Side-chain edits in a minibinder against a YgiT-type zinc finger protein

A phenylalanine on a strand of the target, the YgiT-type zinc finger domain-containing protein from Eubacterium, offers its aromatic ring to a cluster of side chains from a 91-residue minibinder. All structures and binding effects described here come from computation, and none has been measured.

Target sequence: MELKMTFCPFCQEKHEVELRWENEQYRFDEIVVVYPKAVYYCDRTNNEFVSAGLESDNEEAAYRAYLDQHGRVVADDFEENIVYEEL

Starting binder sequence: MSRRLRRKILREVAKVLYLDLGGDLSAKIKIEITVDGYDVIFMNGLDENNNIDPNTHSLIIMKGKYVVGYELPIRVVRKAIKEAKEEILSQ

Here is the predicted structure of the unmutated complex.
């Protein structure tokens, strides 16, 4: 179990939350991939959330899963939109 | 969430900050609004001891199971207020 101190939107305060991974679907136009989405879990409220940084990491992971499964179709556009976007 | 939607949400929060608070970020702040079906909370940032951090603000965006928290440096919030003010005054 990996714990991290971060702001919890449900409790509206900083406290320790659990970092978890779960398989999630991501849609790239007509293509759907499954990737290991990272989320924070608040055991006080039994709810999941992400930070801006974690959301960015998840989008990159989804893009990597897409490339691994379907090759490099329009990779430059995906890399520009995922890796270099400000979040 | 798309960059366009995130920017729209921040702009709507900034309009409220301007119209209701005159852009005064020194007070205790909690704003709750809905934008395009998303529930949005904007509030003071917190330091590691859960005291108000005057240098940041928290933006919480929720819809169904989607929940994300942003920590915004105060300069980003001030820029958003300036832009919202300019838009409102140009109407």
């Amino acid at each position: 179990m990996e714990l991290k101190m971060t702001f919890c939107p449900f409790c509206q305060e900083k406290h320790e939350v659990e970092l978890r991974w779960e398989n999630e679907q991501y849609r790239f136009d007509e293509i759907v991939v499954v990737y290991p989405k990272a989320v924070y879990y608040c055991d006080r409220t039994n709810n999941e959330f992400v930070s801006a940084g974690l959301e960015s990491d998840n989008e990159e992971a989804a893009y990597r899963a897409y490339l691994d499964q379907h090759g490099r179709v329009v990779a430059d556009d995906f890399e520009e939109n995922i890796v270099y976007e400000e979040l | 969430m798309s960059r366009r939607l995130r920017r729209k949400i921040l702009r709507e929060v900034a309009k409220v900050l301007y119209l209701d608070l005159g852009g005064d970020l020194s007070a205790k702040i909690k704003i709750e609004i809905t934008v395009d079906g998303y529930d949005v909370i904007f509030m003071n940032g917190l330091d590691e001891n859960n005291n108000i951090d005057p240098n940041t603000h928290s933006l919480i965006i929720m819809k169904g199971k989607y929940v994300v928290g942003y920590e915004l440096p105060i300069r980003v919030v001030r820029k958003a207020i300036k832009e919202a003010k300019e838009e409102i005054l140009s109407q």

This phenylalanine, F7, meets binder residues M43, L46, S58 and I60 in the starting model. Nearby, the binder's fourth strand pairs through its backbone with target V50 and A52. Binder M1, Y66 and Y70 hydrogen-bond to E55 on a target helix, while a binder loop carrying L46 and N50 lies along target E13 and K14. Each mutant carries one edit to the best design so far and is compared with that design.

1. The edit is V to I at position 68, in the binder's fourth strand, where valine rests against target V50 and S51. The modelled interaction gets much stronger, and the edit is carried forward. Isoleucine keeps those contacts and also reaches target E55, although binder Y70 loses its hydrogen bond to that residue. The extra methyl group probably improves packing while preserving the β-branched shape that suits a strand.

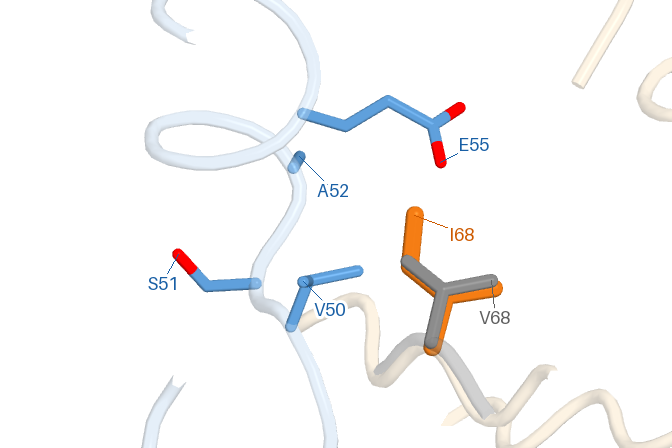
V to I at position 68, with the old side chain in gray, the new one in orange, and target V50, S51, A52 and E55 in blue. Throughout, dashed lines are the polar contacts of just the one model drawn; the discussion ignores those that don't recur across predictions.

2. The neighboring valine contacts target P9, F10 and F49 and pairs with the backbone of target V50. Changing it, V to W at position 67, is strongly disfavored by the calculation. The mutant cannot be placed reliably on the target, so its contacts are unknown. An indole ring is plausibly too bulky for this hydrophobic niche.

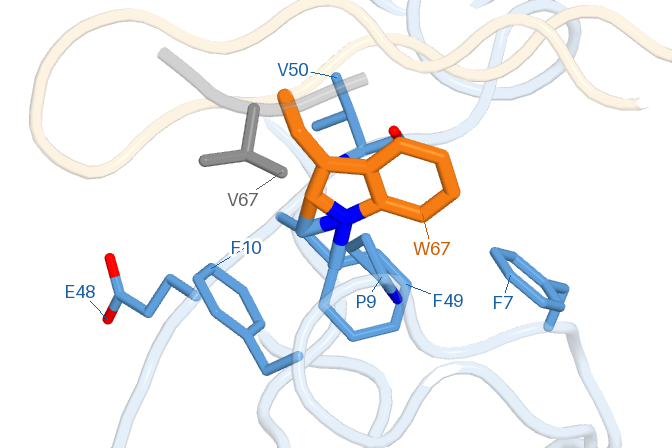
V to W at position 67, shown with target F7, P9, F10, F49 and V50.

3. D to P at position 47 replaces a loop aspartate that only grazes target K14. The mutant is a far poorer predicted binder. It adopts a different pose, and the proline makes no lasting contact with the target. Proline restricts the backbone and lacks an amide hydrogen, so it may distort the loop, though losing the aspartate could matter in itself.

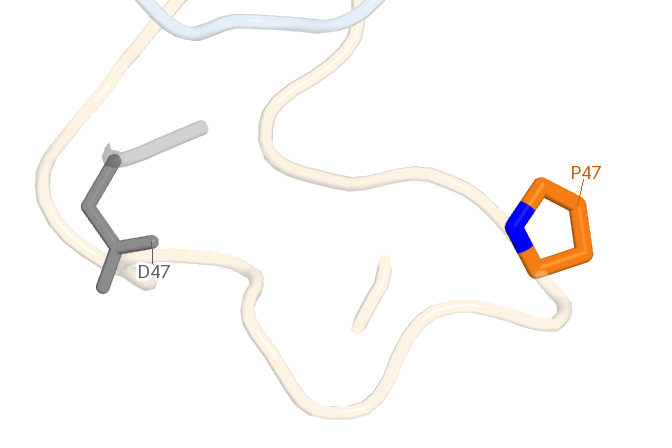
D to P at position 47, with the old binder laid onto the new pose and no target residue near enough to draw.

4. In the third strand, S to N at position 58 alters a serine that lies against target F7. The edit is computed to be favorable and joins I68 in the best design so far. Asparagine touches the same ring and gains no new partner. Its larger, planar amide may cover the aromatic surface better than a hydroxyl does.

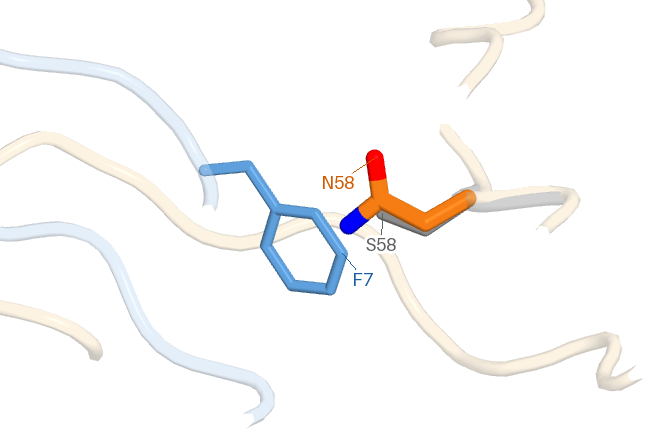
S to N at position 58, beside target F7.

5. I to T at position 41 changes a second-strand residue in marginal contact with target Q12. This is expected to reduce affinity, so isoleucine stays. Threonine touches Q12 just as lightly, and binder M62 gains contact with target P9 and F10. These contacts do not explain the loss; a smaller, more polar residue may support the binder's sheet less well.

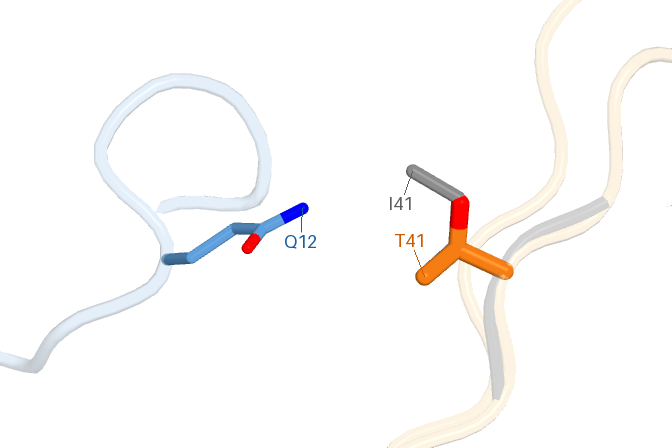
I to T at position 41 near target Q12, with the old binder laid onto the new pose.

6. A lysine in the binder's first strand hydrogen-bonds to target Q12, and the edit is K to T at position 30. Predicted binding is essentially unchanged, and the edit is not adopted. The shorter threonine has no persistent target contact. The lysine's bond therefore seems to contribute little, as is common for polar contacts that compete with water.

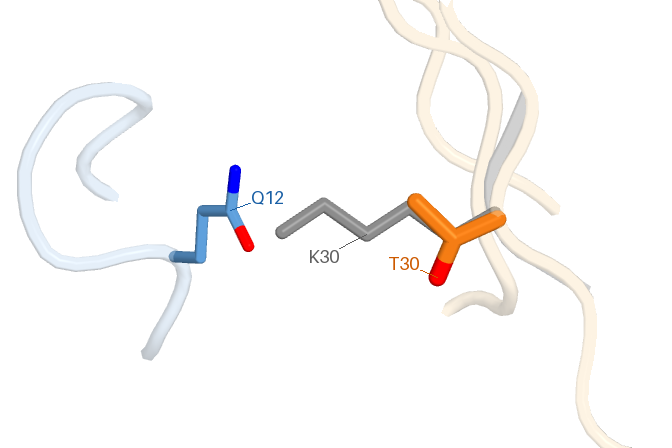
K to T at position 30, shown with target Q12.

7. M to N at position 1 replaces the binder's terminal methionine, whose backbone hydrogen-bonds to target E55. The modelled interaction gets much weaker. Asparagine does not hold on to the target, and binder S2 and Y70 form hydrogen bonds to E55 instead. Methionine may help position the chain end, in an arrangement that the substitute bonds do not make up for.

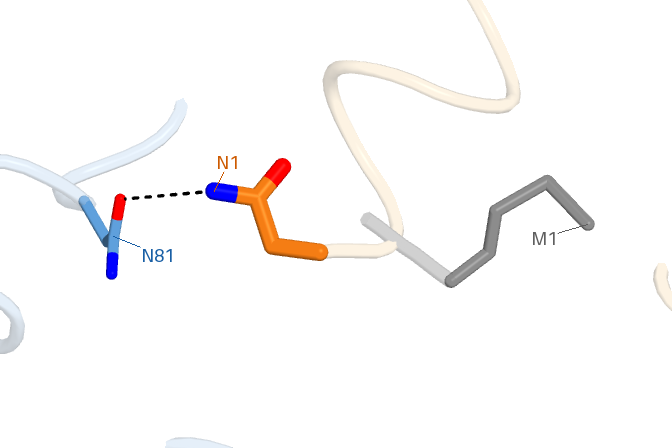
M to N at position 1, shown with target N81 and with the old binder laid onto the new pose.

8. D to A at position 47 trims the loop aspartate that brushes target K14 down to a methyl side chain. The edit is computed to be highly unfavorable, and no dependable model of the complex emerges. Alanine imposes none of proline's backbone restrictions, which suggests that the aspartate itself is useful, perhaps in stabilizing the turn of the loop.

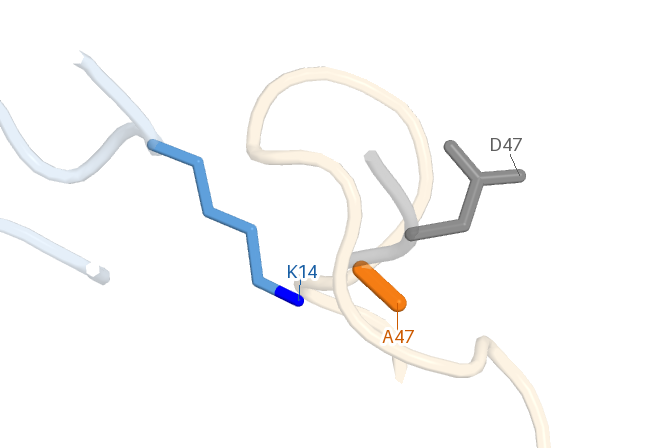
D to A at position 47 near target K14, with the mutant laid onto the earlier design's pose.

9. In the same loop, N to G at position 50 removes a side chain that lies against target E13 and K14 and hydrogen-bonds to the K14 backbone. This is expected to reduce affinity sharply, and asparagine is retained. Glycine keeps no stable contact with the target. Lost anchoring and added loop flexibility are both plausible costs in this design.

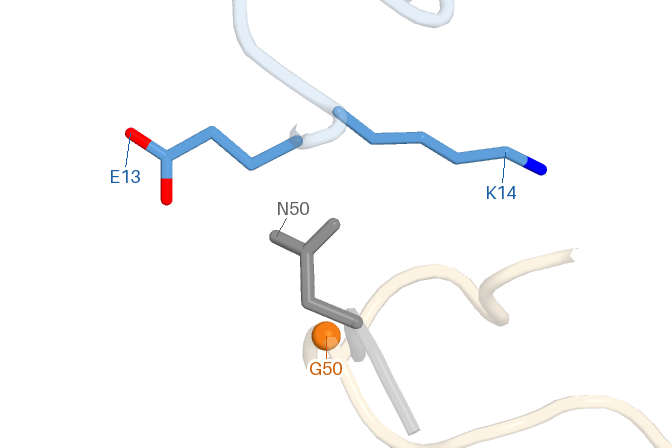
N to G at position 50, beside target E13 and K14.

10. N to D at position 50 preserves the shape of the residue contacting target E13 and K14 but turns its amide into a carboxylate. The calculation strongly disfavors this mutant and leaves its placement uncertain. An aspartate side chain cannot donate a hydrogen bond to the target backbone, and its charge may be repelled by target E13.

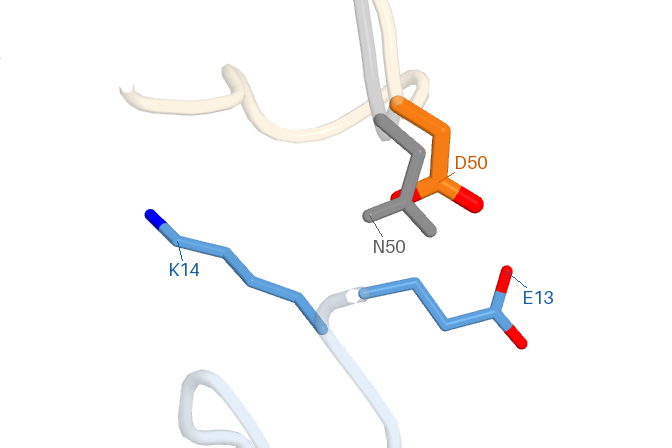
N to D at position 50 near target E13 and K14, with the mutant laid onto the earlier design's pose.

11. I to V at position 68 shortens the side chain that spans target V50, S51 and E55. The result is a much poorer predicted binder. Valine no longer reaches E55, and the hydrogen bond from binder Y70 to E55 returns. This mirrors mutant 1, now with N58 present, and suggests that the isoleucine packing is worth more than the tyrosine bond.

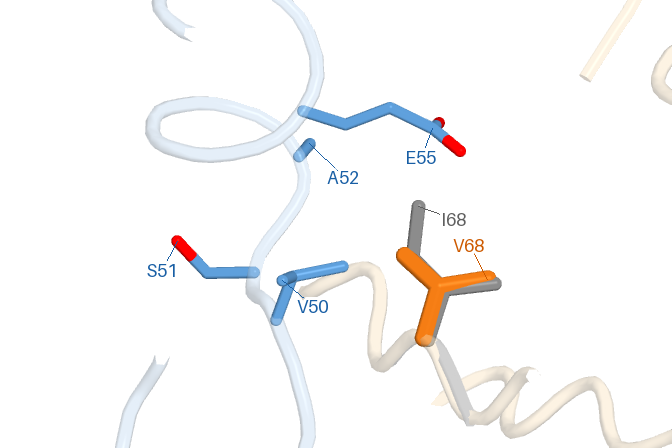
I to V at position 68, shown with target V50, S51, A52 and E55.

12. A methionine in the binder's second strand leans on target F7 and Q12. Its replacement, M to S at position 43, is computed to be unfavorable. Serine loses F7 and only skims Q12, and the hydrogen bond from binder K30 to Q12 disappears. Since mutant 6 tolerates losing that bond, the missing methionine packing is the likelier cause.

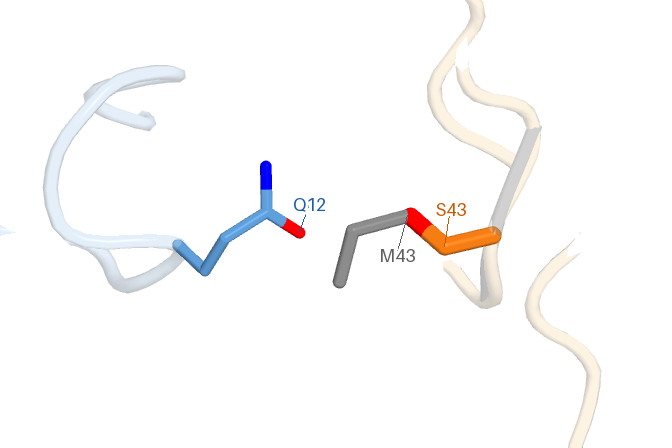
M to S at position 43 near target Q12, with the old binder laid onto the new pose.

13. I to R at position 68 puts a long, positively charged side chain where isoleucine meets target V50, S51 and E55. The modelled interaction becomes far weaker, so isoleucine remains. Arginine keeps the V50 contact and forms a salt bridge with E55, but it also approaches the positive charge of target K37. The pose shifts, and binder M1 and Y66 lose their hydrogen bonds to E55. Repulsion and displacement probably outweigh the new ion pair.

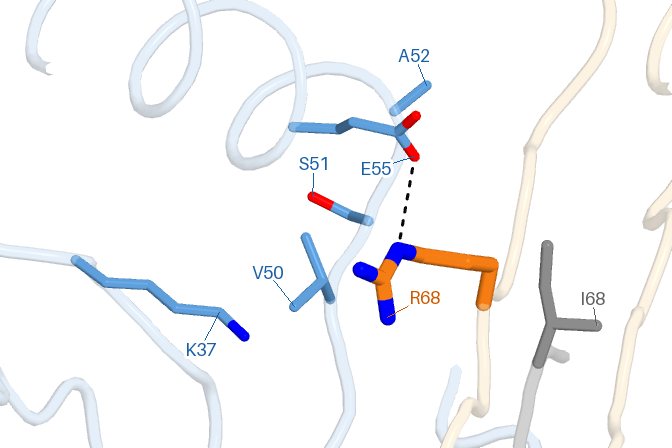
I to R at position 68, shown with target K37, V50, S51, A52 and E55.

14. G to L at position 69 adds a side chain to a fourth-strand residue whose backbone pairs with target V50 and A52. The edit is expected to enhance affinity and becomes part of the best design so far. Leucine preserves the pairing and settles against target F7 and F49. It likely buries aromatic surface that glycine leaves uncovered, and it may also steady the strand.

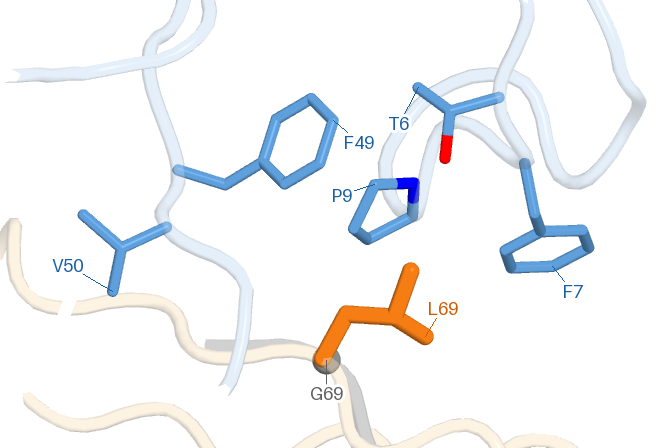
G to L at position 69, shown with target T6, F7, P9, F49 and V50.

15. L to I at position 69 moves the branch point of the side chain touching target F7 and F49. Computed affinity stays about level, and leucine is kept. Isoleucine maintains the aromatic contacts and backbone bonds and also touches target S51. The site apparently accepts either aliphatic shape.

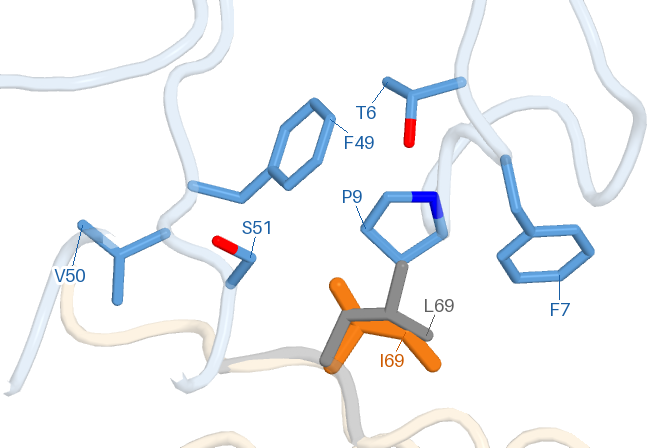
L to I at position 69, shown with target F7, P9, F49, V50 and S51.

16. D to E at position 47 lengthens the acidic loop residue at the fringe of target K14 by a methylene group. The edit is disfavored by the calculation, though less severely than proline or alanine in the earlier designs. Glutamate has no consistent target contact. Retaining the charge may help, but the loop seems to prefer aspartate's shorter reach.

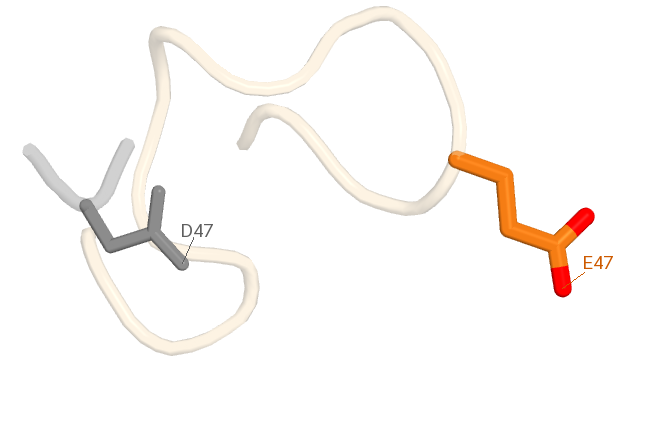
D to E at position 47, with the old binder laid onto the new pose and no target residue within drawing range.

17. L to V at position 69 places a smaller branched residue where leucine contacts target F7 and F49. The modelled interaction is about as strong as before, and leucine stays. Valine retains F7 and the backbone pairing while trading F49 for target P9. Covering F7 with an aliphatic group, which leucine, isoleucine and valine all do, may be what counts.

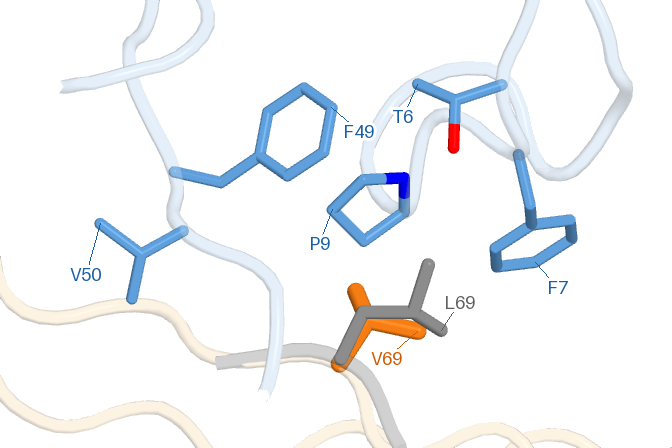
L to V at position 69, shown with target T6, F7, P9, F49 and V50.

18. E to Q at position 48 neutralizes a binder loop glutamate that forms a salt bridge with target K14 in the best design so far. The edit is computed to make little difference and is not carried forward. Glutamine makes only glancing contact with target M5 and K14. The salt bridge probably gains little over leaving both charges solvated.

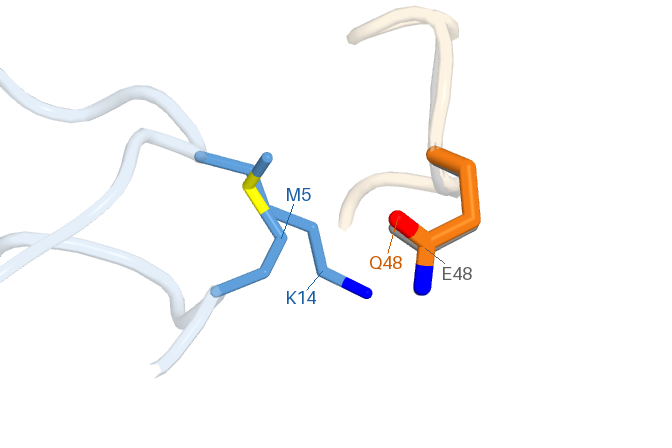
E to Q at binder position 48, beside target M5 and K14.

19. N to G at position 50 is made again, now with L69 present, removing the asparagine that contacts target E13 and K14 and bonds to the K14 backbone. Predicted affinity hardly changes, and asparagine is kept. Glycine again lacks a lasting target contact, so the local contacts do not explain the contrast with mutant 9. The parent designs differ only at position 69, and leucine there may make the complex less dependent on this anchor.

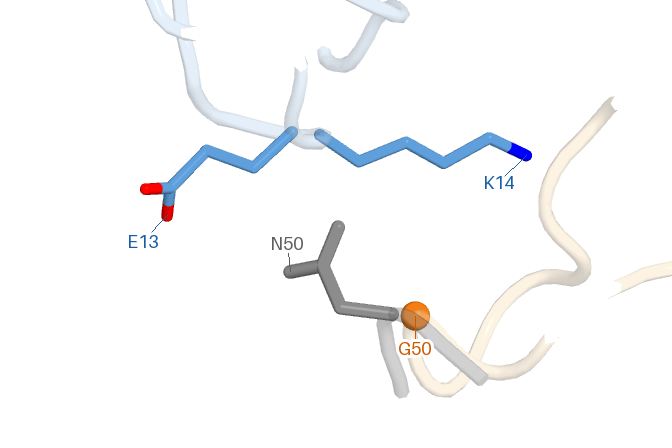
N to G at position 50, shown with target E13 and K14.

The best design overall is mutant 14, which combines V to I at position 68, S to N at position 58 and G to L at position 69. It is a far better predicted binder than the starting design, and its interface is modelled with confidence.

Final binder sequence: MSRRLRRKILREVAKVLYLDLGGDLSAKIKIEITVDGYDVIFMNGLDENNNIDPNTHNLIIMKGKYVILYELPIRVVRKAIKEAKEEILSQ

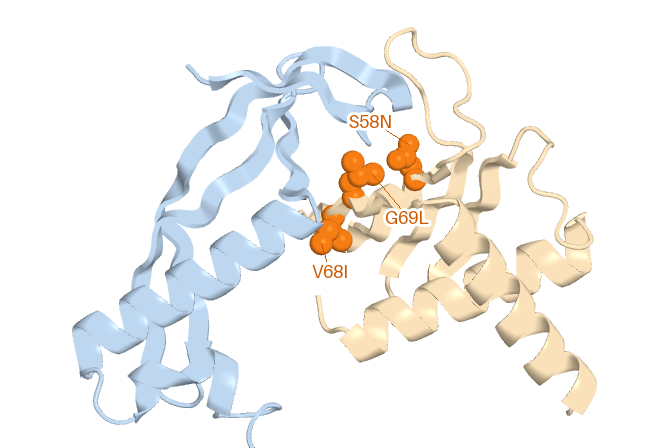
The whole final complex, with the target in pale blue, the binder in pale orange and the side chains that differ from the start as orange spheres.

Against this target, the predictions favor a binder strand that pairs with the backbone of target V50 and A52 and carries aliphatic side chains of moderate size. Valine suits position 67, facing target P9, F10 and F49. Isoleucine suits position 68, where it reaches target E55, and leucine, isoleucine or valine serves at position 69, against target F7. Around the same ring, methionine at 43 and asparagine at 58 are each preferred to serine, alongside binder L46 and I60, which are not varied.

At the edges, the calculation favors keeping binder M1, which joins Y66 in bonding to target E55, as well as binder I41 and D47, despite their scant target contact. Asparagine is the safest choice at position 50, although glycine is tolerated with L69 present. The polar contacts of binder K30 and E48 each appear dispensable. The predictions argue against tryptophan at 67, valine or arginine at 68, glycine at 69 and aspartate at 50, and against exchanging the aspartate at 47 for proline, alanine or even glutamate.